# Redesigning a minibinder against a HicA family toxin

The starting design is a 68-residue minibinder with three helices, set against a HicA family toxin from a type II toxin-antitoxin system. Every structure and binding effect described here comes from computation, and none is measured.

Target: MAVYPTSKFIAAIKRKGFVPDKTHHNMFWYYLDGKKTSVRTRTSHGEKEFNDGLMAERRKQTGLANKQQMLDLIECPLSAEDLQQILIESGRIREPEPKLKD

Starting binder: GPIRLSRRQIDAMKDRMFNALGAMEQAGLITVAQFDLLYRRNSAILRARRLPGDPEDDDDEEEAALLQ

The two are predicted to dock like this:
Amino acid sequence: MAVYPTSKFIAAIKRKGFVPDKTHHNMFWYYLDGKKTSVRTRTSHGEKEFNDGLMAERRKQTGLANKQQMLDLIECPLSAEDLQQILIESGRIREPEPKLKD
Amino acid sequence: GPIRLSRRQIDAMKDRMFNALGAMEQAGLITVAQFDLLYRRNSAILRARRLPGDPEDDDDEEEAALLQ
């Protein structure tokens, strides 16, 4: 059973593009190019550590496809750009529109 | 009379609401804005059921003040 501090998860998602909600700071929204997307997750103060079940719930909320991606997000090898690509490929966000002249 | 809820009960109910409303939004039954409104409204109802003397939920403004 993998056990991670909730604080480590919070730090990781903030580095990768999640922003705390303005009024519920235990809820986080993924932002793309400064715009809020529909991708979101939450934490709970009573959850000091992640067990496997909680890990799976937070993984689904953040849009990651498997446990290894969740571990890579927390332990840092998964970059912000990697997360963006995963979310695009899973259909959770659209590709950023290129800026068109005209 | 009003039912009071422990801190653990409130947190568990918030998590269930988050997941259920999230599934509805992902299925297209509600918008993101409706998710946010419903989650906030029901979270406030749960907060009002807090046992007297229990601390406020840590996802409230008290946590926001510590971040400033």

The binder's first helix lies across the target strand carrying Arg40, Thr41 and Arg42. Binder Phe18 rests on this strand, while binder Asp11, Asp15 and Glu25 form salt bridges with target arginines. The second helix brings Val32, Phe35 and Tyr39 to the surface around target Met27 and Trp29, and the third reaches target Asn26 and His45.

Each variant carries replacements in the binder and is compared with the parent, the best design so far.

## 1. N19H + E25Q + F35V

Does N19H + E25Q + F35V favour or disfavour binding? It is predicted to disfavour it.

In the parent, Asn19 hydrogen-bonds to target Glu57 and Gln61, Glu25 pairs with target Arg40, and Phe35 covers target Met27, Trp29 and Arg40. The variant has no reliable pose. Losing a charge and an aromatic ring beside the same arginine may be costly, but the three effects cannot be separated.

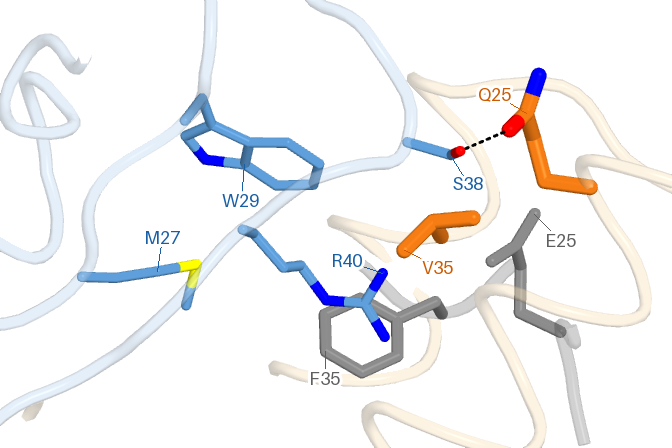
F35V and E25Q with target Met27, Trp29, Ser38 and Arg40, showing old side chains in gray, new ones in orange and target residues in blue. Throughout, dashed lines are the polar contacts of just the one model drawn; a bond that most other predictions lack is treated as absent in the text.

## 2. F18E + E25H + D58L

By your best estimate, does F18E + E25H + D58L strengthen, weaken or preserve binding? It greatly weakens it, by the computed estimate.

No dependable pose emerges. A carboxylate replaces the binder's central Phe18 ring, histidine removes the negative charge facing target Arg40, and leucine lacks the side-chain hydrogen bonding that binder Asp58 offers target His45. Any of these could contribute.

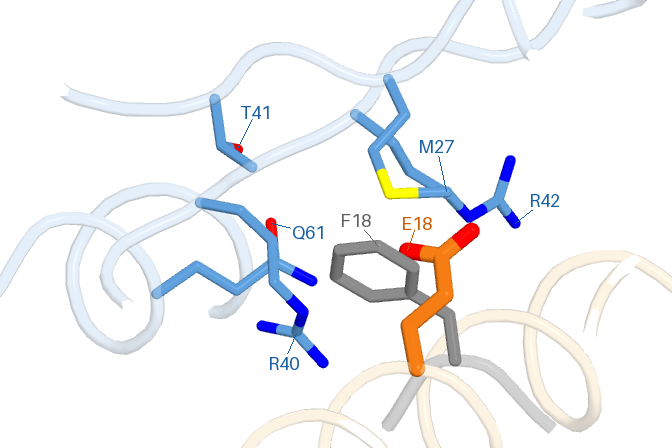
F18E with target Met27, Arg40, Thr41, Arg42 and Gln61.

## 3. S6T + D15H + G22T

Where does S6T + D15H + G22T land relative to the parent? Above it in the prediction, so it becomes the new parent.

Binder His15 gives up the aspartate's salt bridges to target Arg42 and Arg58, but it hydrogen-bonds to target Glu57 and ends a like-charge encounter with target Glu47. Binder Thr22 both hydrogen-bonds to and leans against target Arg40, where glycine offers only its backbone. Binder Thr6, in a loop, makes no lasting contact. The two helix replacements are the likelier contributors, though neither is tested alone.

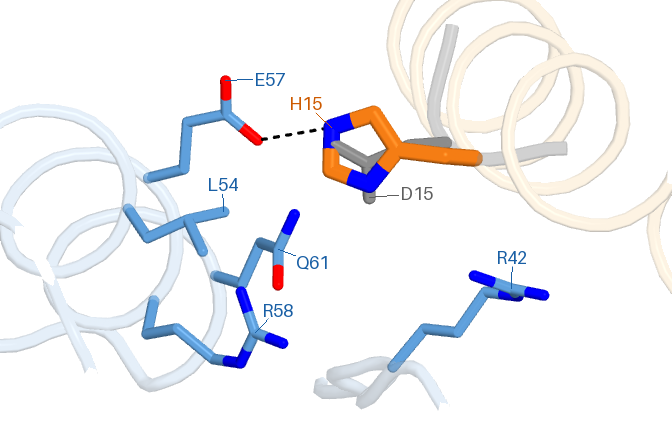
D15H with target Arg42, Leu54, Glu57, Arg58 and Gln61.

## 4. S43I + D59K + E62D

Which binds more tightly, S43I + D59K + E62D or the parent? The parent is expected to.

Binder Ile43 and Asp62 gain contact with target His24 and His25, respectively. Binder Lys59, however, loses the aspartate's contacts with target His25 and Asn26, and binder Asp60 lets go of target His24. The new packing apparently fails to compensate along this loop.

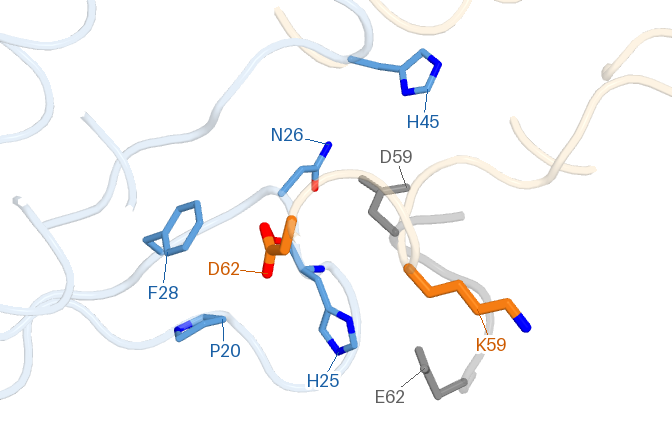
D59K and E62D with target Pro20, His25, Asn26, Phe28 and His45.

## 5. T22N

Say we build T22N into the binder: gain, loss or no real change? A predicted loss.

Asparagine keeps the hydrogen bond to target Arg40 but not the packing, and the salt bridge from binder Asp36 to target Lys36 disappears. Threonine's compact, branched shape seems to suit the arginine better than a hydrogen bond alone.

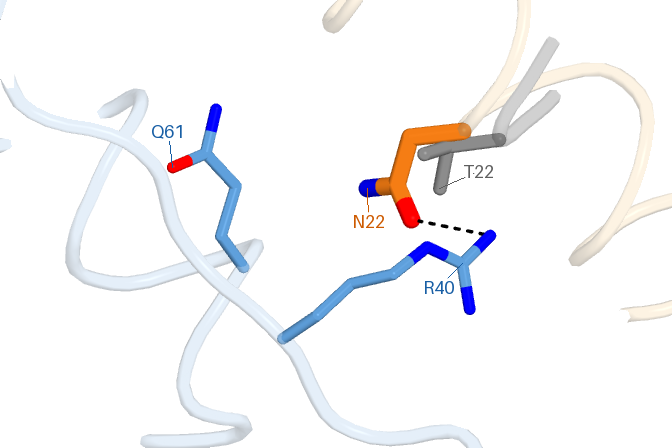
T22N with target Arg40 and Gln61.

## 6. F18I

How would you sum up the effect of F18I? Reduced binding, as modelled.

Isoleucine still reaches target Met27, Arg40, Arg42 and Gln61, but misses Thr41. Nearby, binder His15 loses its bond to target Glu57. Being hydrophobic is apparently not enough here: phenylalanine's flat ring may fit better between the arginines.

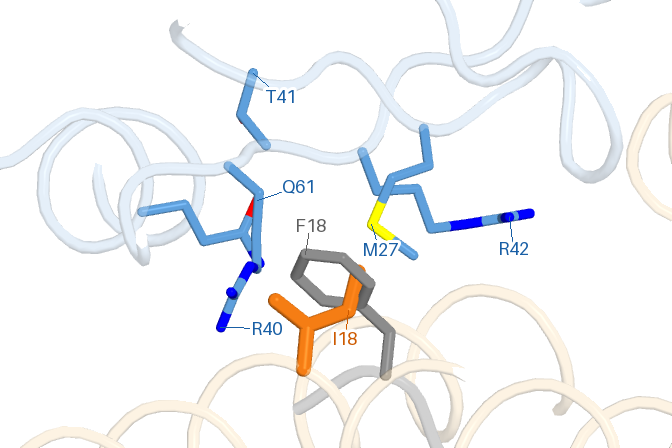
F18I with target Met27, Arg40, Thr41, Arg42 and Gln61.

## 7. H15F + Q26L + L66Y

Is H15F + Q26L + L66Y favourable or unfavourable for binding? Strongly unfavourable, the prediction says.

The binder adopts a different pose. Its Phe15, unable to make histidine's bond to target Glu57, now lies against target Ser38, Val39 and Arg92. Binder Leu26 meets target His24 and Met27, and binder Tyr66 meets target Gly53, Leu54 and Glu57. These contacts belong to another arrangement, so they do not simply add to the parent's interface.

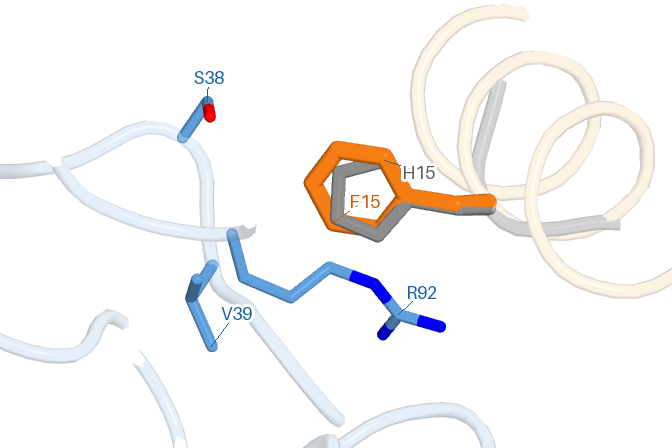
H15F with target Ser38, Val39 and Arg92, with the old binder laid onto the new pose.

## 8. K14F + Y39E + R40K

Would you expect K14F + Y39E + R40K to strengthen, weaken or preserve binding? The calculation has it weakening.

Binder Phe14 replaces a like charge near target Arg42 with packing, and binder Lys40 pairs with target Asp21. Binder Glu39 bonds to target His24 but loses tyrosine's bond to target Arg42. The pose shifts, detaching binder Asp11 from target Arg42 and Ser44, which may outweigh the local gains.

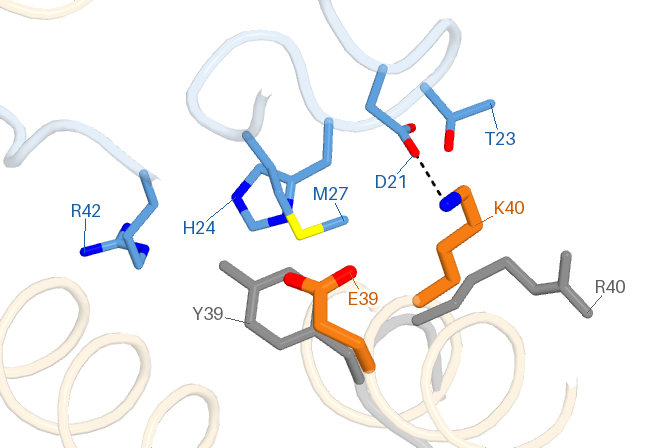
Y39E and R40K with target Asp21, Thr23, His24, Met27 and Arg42.

## 9. F35M + D57K + L66A

How does F35M + D57K + L66A rank against the parent? Below it in predicted binding.

Binder Met35 keeps contact with target Arg40 but leaves Met27 and Trp29. Binder positions 57 and 66 have little or no target contact before or after. The missing ring is the most direct explanation, although contacts from binder Asp36 and Asp59 also vanish.

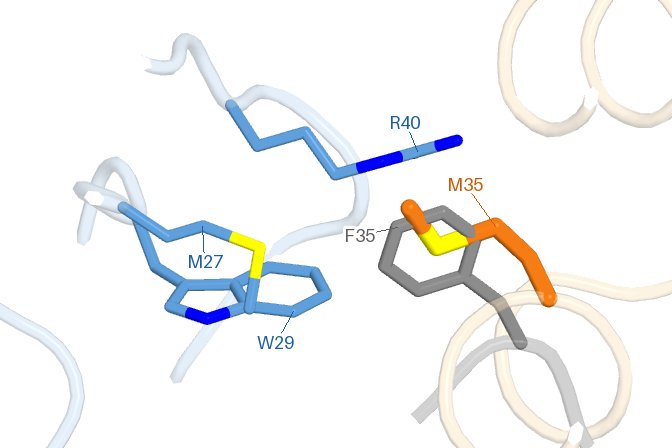
F35M with target Met27, Trp29 and Arg40.

## 10. D11N + F18W + E63L

Between D11N + F18W + E63L and the parent, which holds the target more tightly? The parent, according to the model.

Binder Trp18 touches the same target residues as phenylalanine, but the pose shifts. Neutral binder Asn11 loses both target Arg42 and Ser44, and binder Leu63 leaves target Thr23. The lost salt bridge, the bulkier ring or both may be responsible.

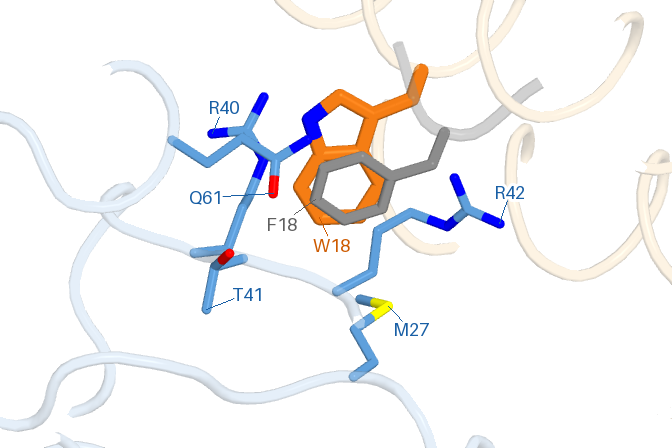
F18W with target Met27, Arg40, Thr41, Arg42 and Gln61.

## 11. R7K + E25K + S43A

Suppose we introduce R7K + E25K + S43A: is binding gained, lost or unchanged? A large loss is predicted.

The variant cannot be placed with confidence. In the parent, Arg7 bonds to target His45, Ser43 only grazes target His24, and Glu25 pairs with target Arg40. Reversing that last charge plausibly turns attraction into repulsion, though its share is not isolated.

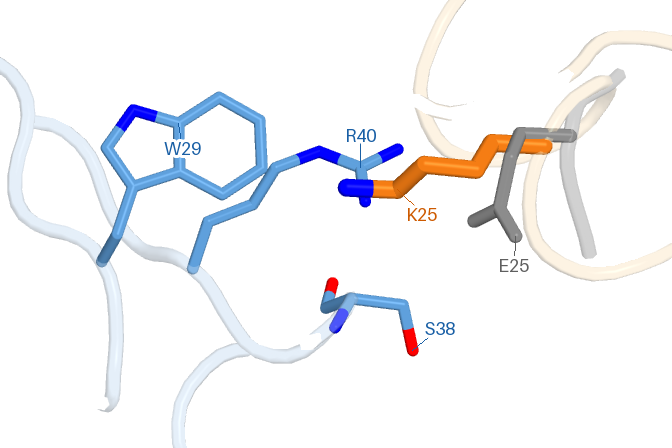
E25K with target Trp29, Ser38 and Arg40, with the variant laid onto the earlier design's pose.

## 12. D11H + E25D + D59T

What is the overall consequence of D11H + E25D + D59T? Lower predicted binding.

Binder Asp25 preserves the salt bridge to target Arg40 and adds a bond to target Ser38. In the shifted pose, however, binder His11 only brushes target Arg42 and Ser44, and binder Thr59 leaves target His25 and Asn26. These losses may mask whatever the shorter acid offers.

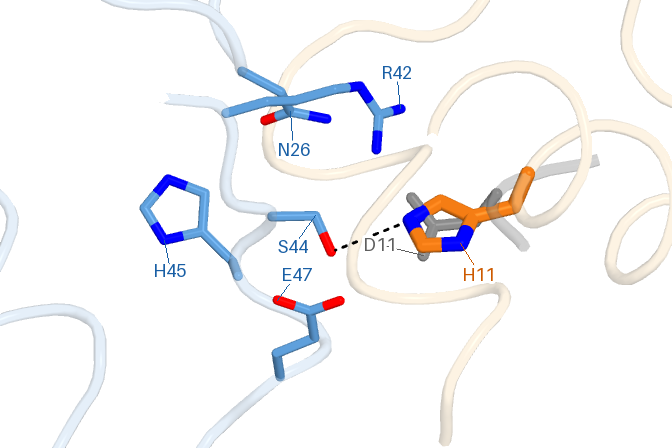
D11H with target Asn26, Arg42, Ser44, His45 and Glu47.

## 13. F18L + F35Y + D59N

Does F18L + F35Y + D59N help or hinder binding? It is predicted to hinder it severely.

The replacements look conservative, yet no credible pose results. Both binder phenylalanines that meet target Met27 and Arg40 change at once, one losing its ring and the other gaining a hydroxyl. Binder position 59 also loses its charge, so the cause remains open.

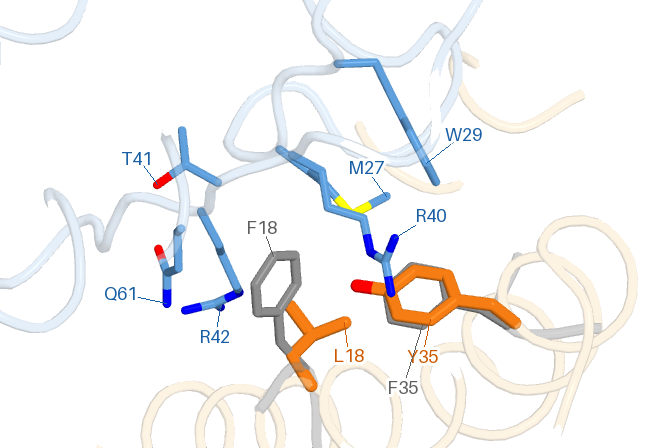
F18L and F35Y with target Met27, Trp29, Arg40, Thr41, Arg42 and Gln61, with the variant laid onto the earlier design's pose.

## 14. E25Y

What is your estimate for E25Y: stronger, weaker or preserved binding? Weaker, by the computed estimate.

Tyrosine settles against target Trp29 and Ser38 at the expense of the salt bridge to target Arg40. The pose shifts, and binder Thr22 loses its bond to that arginine too. This single replacement suggests that charge pairing is worth more here than aromatic packing.

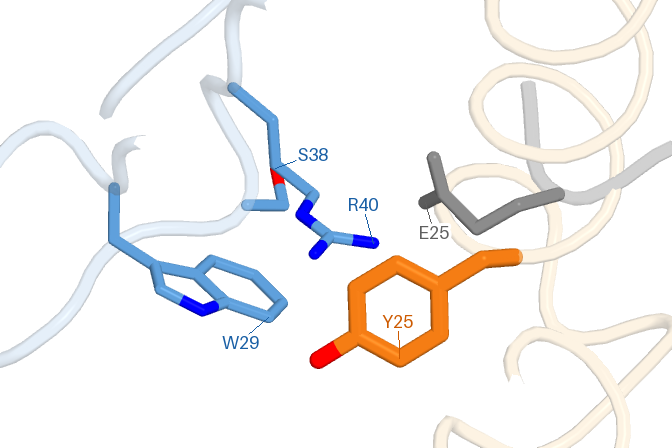
E25Y with target Trp29, Ser38 and Arg40.

## 15. F18Y + T22S + D57E

Where does F18Y + T22S + D57E fall relative to the parent? Far below it in the prediction.

No trustworthy pose is found. Binder position 18 gains a hydroxyl that may be hard to accommodate, and position 22 loses a methyl group that may support packing on target Arg40. Binder Asp57 is only marginally involved in the parent, making it a less likely cause.

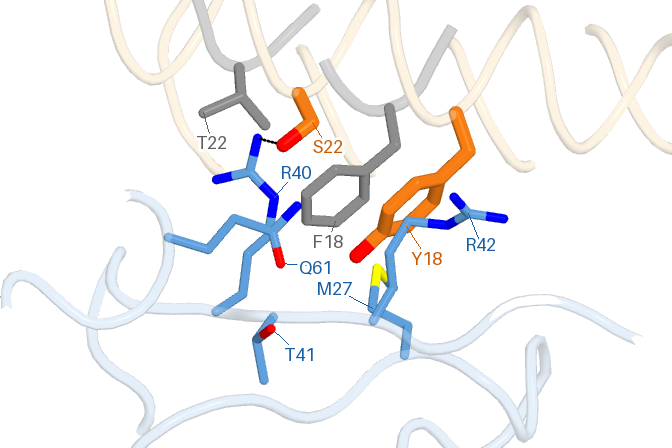
F18Y and T22S with target Met27, Arg40, Thr41, Arg42 and Gln61.

## 16. D11R

Which is the tighter binder, D11R or the parent? The parent, by a wide predicted margin.

Binder Arg11 lies against target Ser44 and Gly46, without the aspartate's salt bridge to target Arg42 or its bond to Ser44. The third helix also loses bonds to target His24 and His25. Together with the asparagine and histidine variants, this points to a preference for negative charge here.

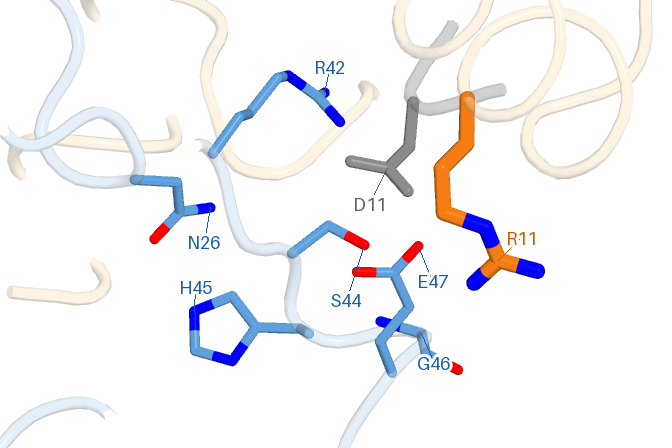
D11R with target Asn26, Arg42, Ser44, His45, Gly46 and Glu47.

## 17. K14E

Say we make K14E: gain, loss or no real change? A large predicted gain, and the variant becomes the parent.

Binder Lys14 holds a positive charge close to target Arg42. Glutamate removes that conflict, although it hardly touches the arginine. As the pose shifts, binder Asp11 trades its bond to target Ser44 for one to the target His45 backbone, binder His15 settles against target Arg42, and binder Tyr39 loses its bond to that arginine. A better charge environment is the likely explanation. K14F also removes the lysine, but its companion replacements obscure any benefit.

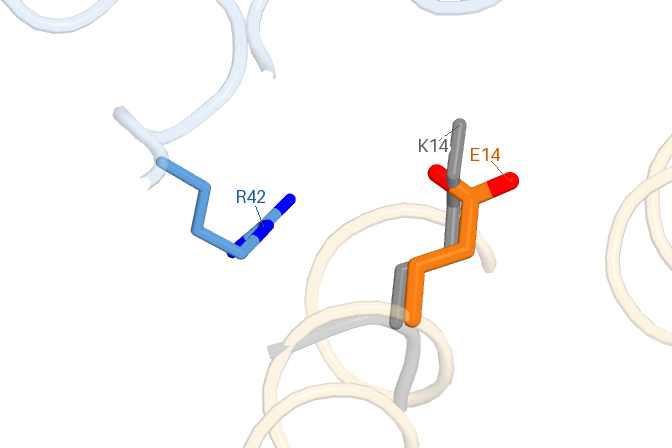
K14E with target Arg42.

## What the predictions favour

The best design overall carries S6T + K14E + D15H + G22T. It ranks far above the start and has a confidently predicted interface.

Final binder: GPIRLTRRQIDAMEHRMFNALTAMEQAGLITVAQFDLLYRRNSAILRARRLPGDPEDDDDEEEAALLQ

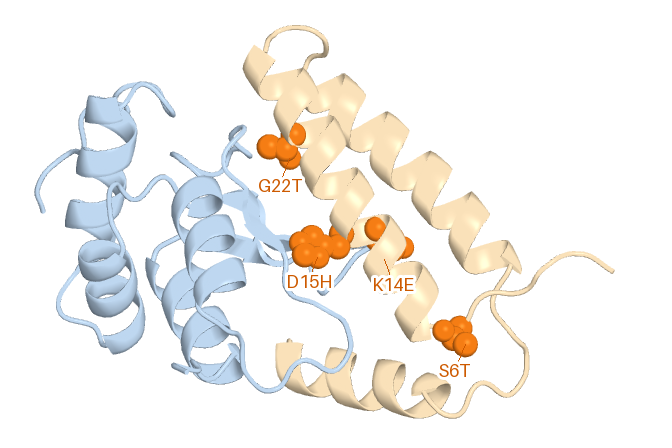
The whole final complex, with the target in pale blue, the binder in pale orange and side chains that differ from the start as orange spheres.

The predictions favour a binder organised around target Arg40 and Arg42, with Phe18 between them and Phe35 covering target Met27 and Trp29. Every variant altering either ring fares worse, although only F18I tests this alone.

Around this core, they favour acidic side chains at binder positions 11 and 14 near target Arg42, and at 25 opposite target Arg40. Binder Thr22 supplies both packing and a hydrogen bond. Binder His15, bonded to target Glu57, is supported only as part of a combined change.

The things to avoid are positive charge at binder positions 11, 14 and probably 25, changes to the shape of the central rings, and extra packing bought at the cost of the salt bridges from Asp11 and Glu25.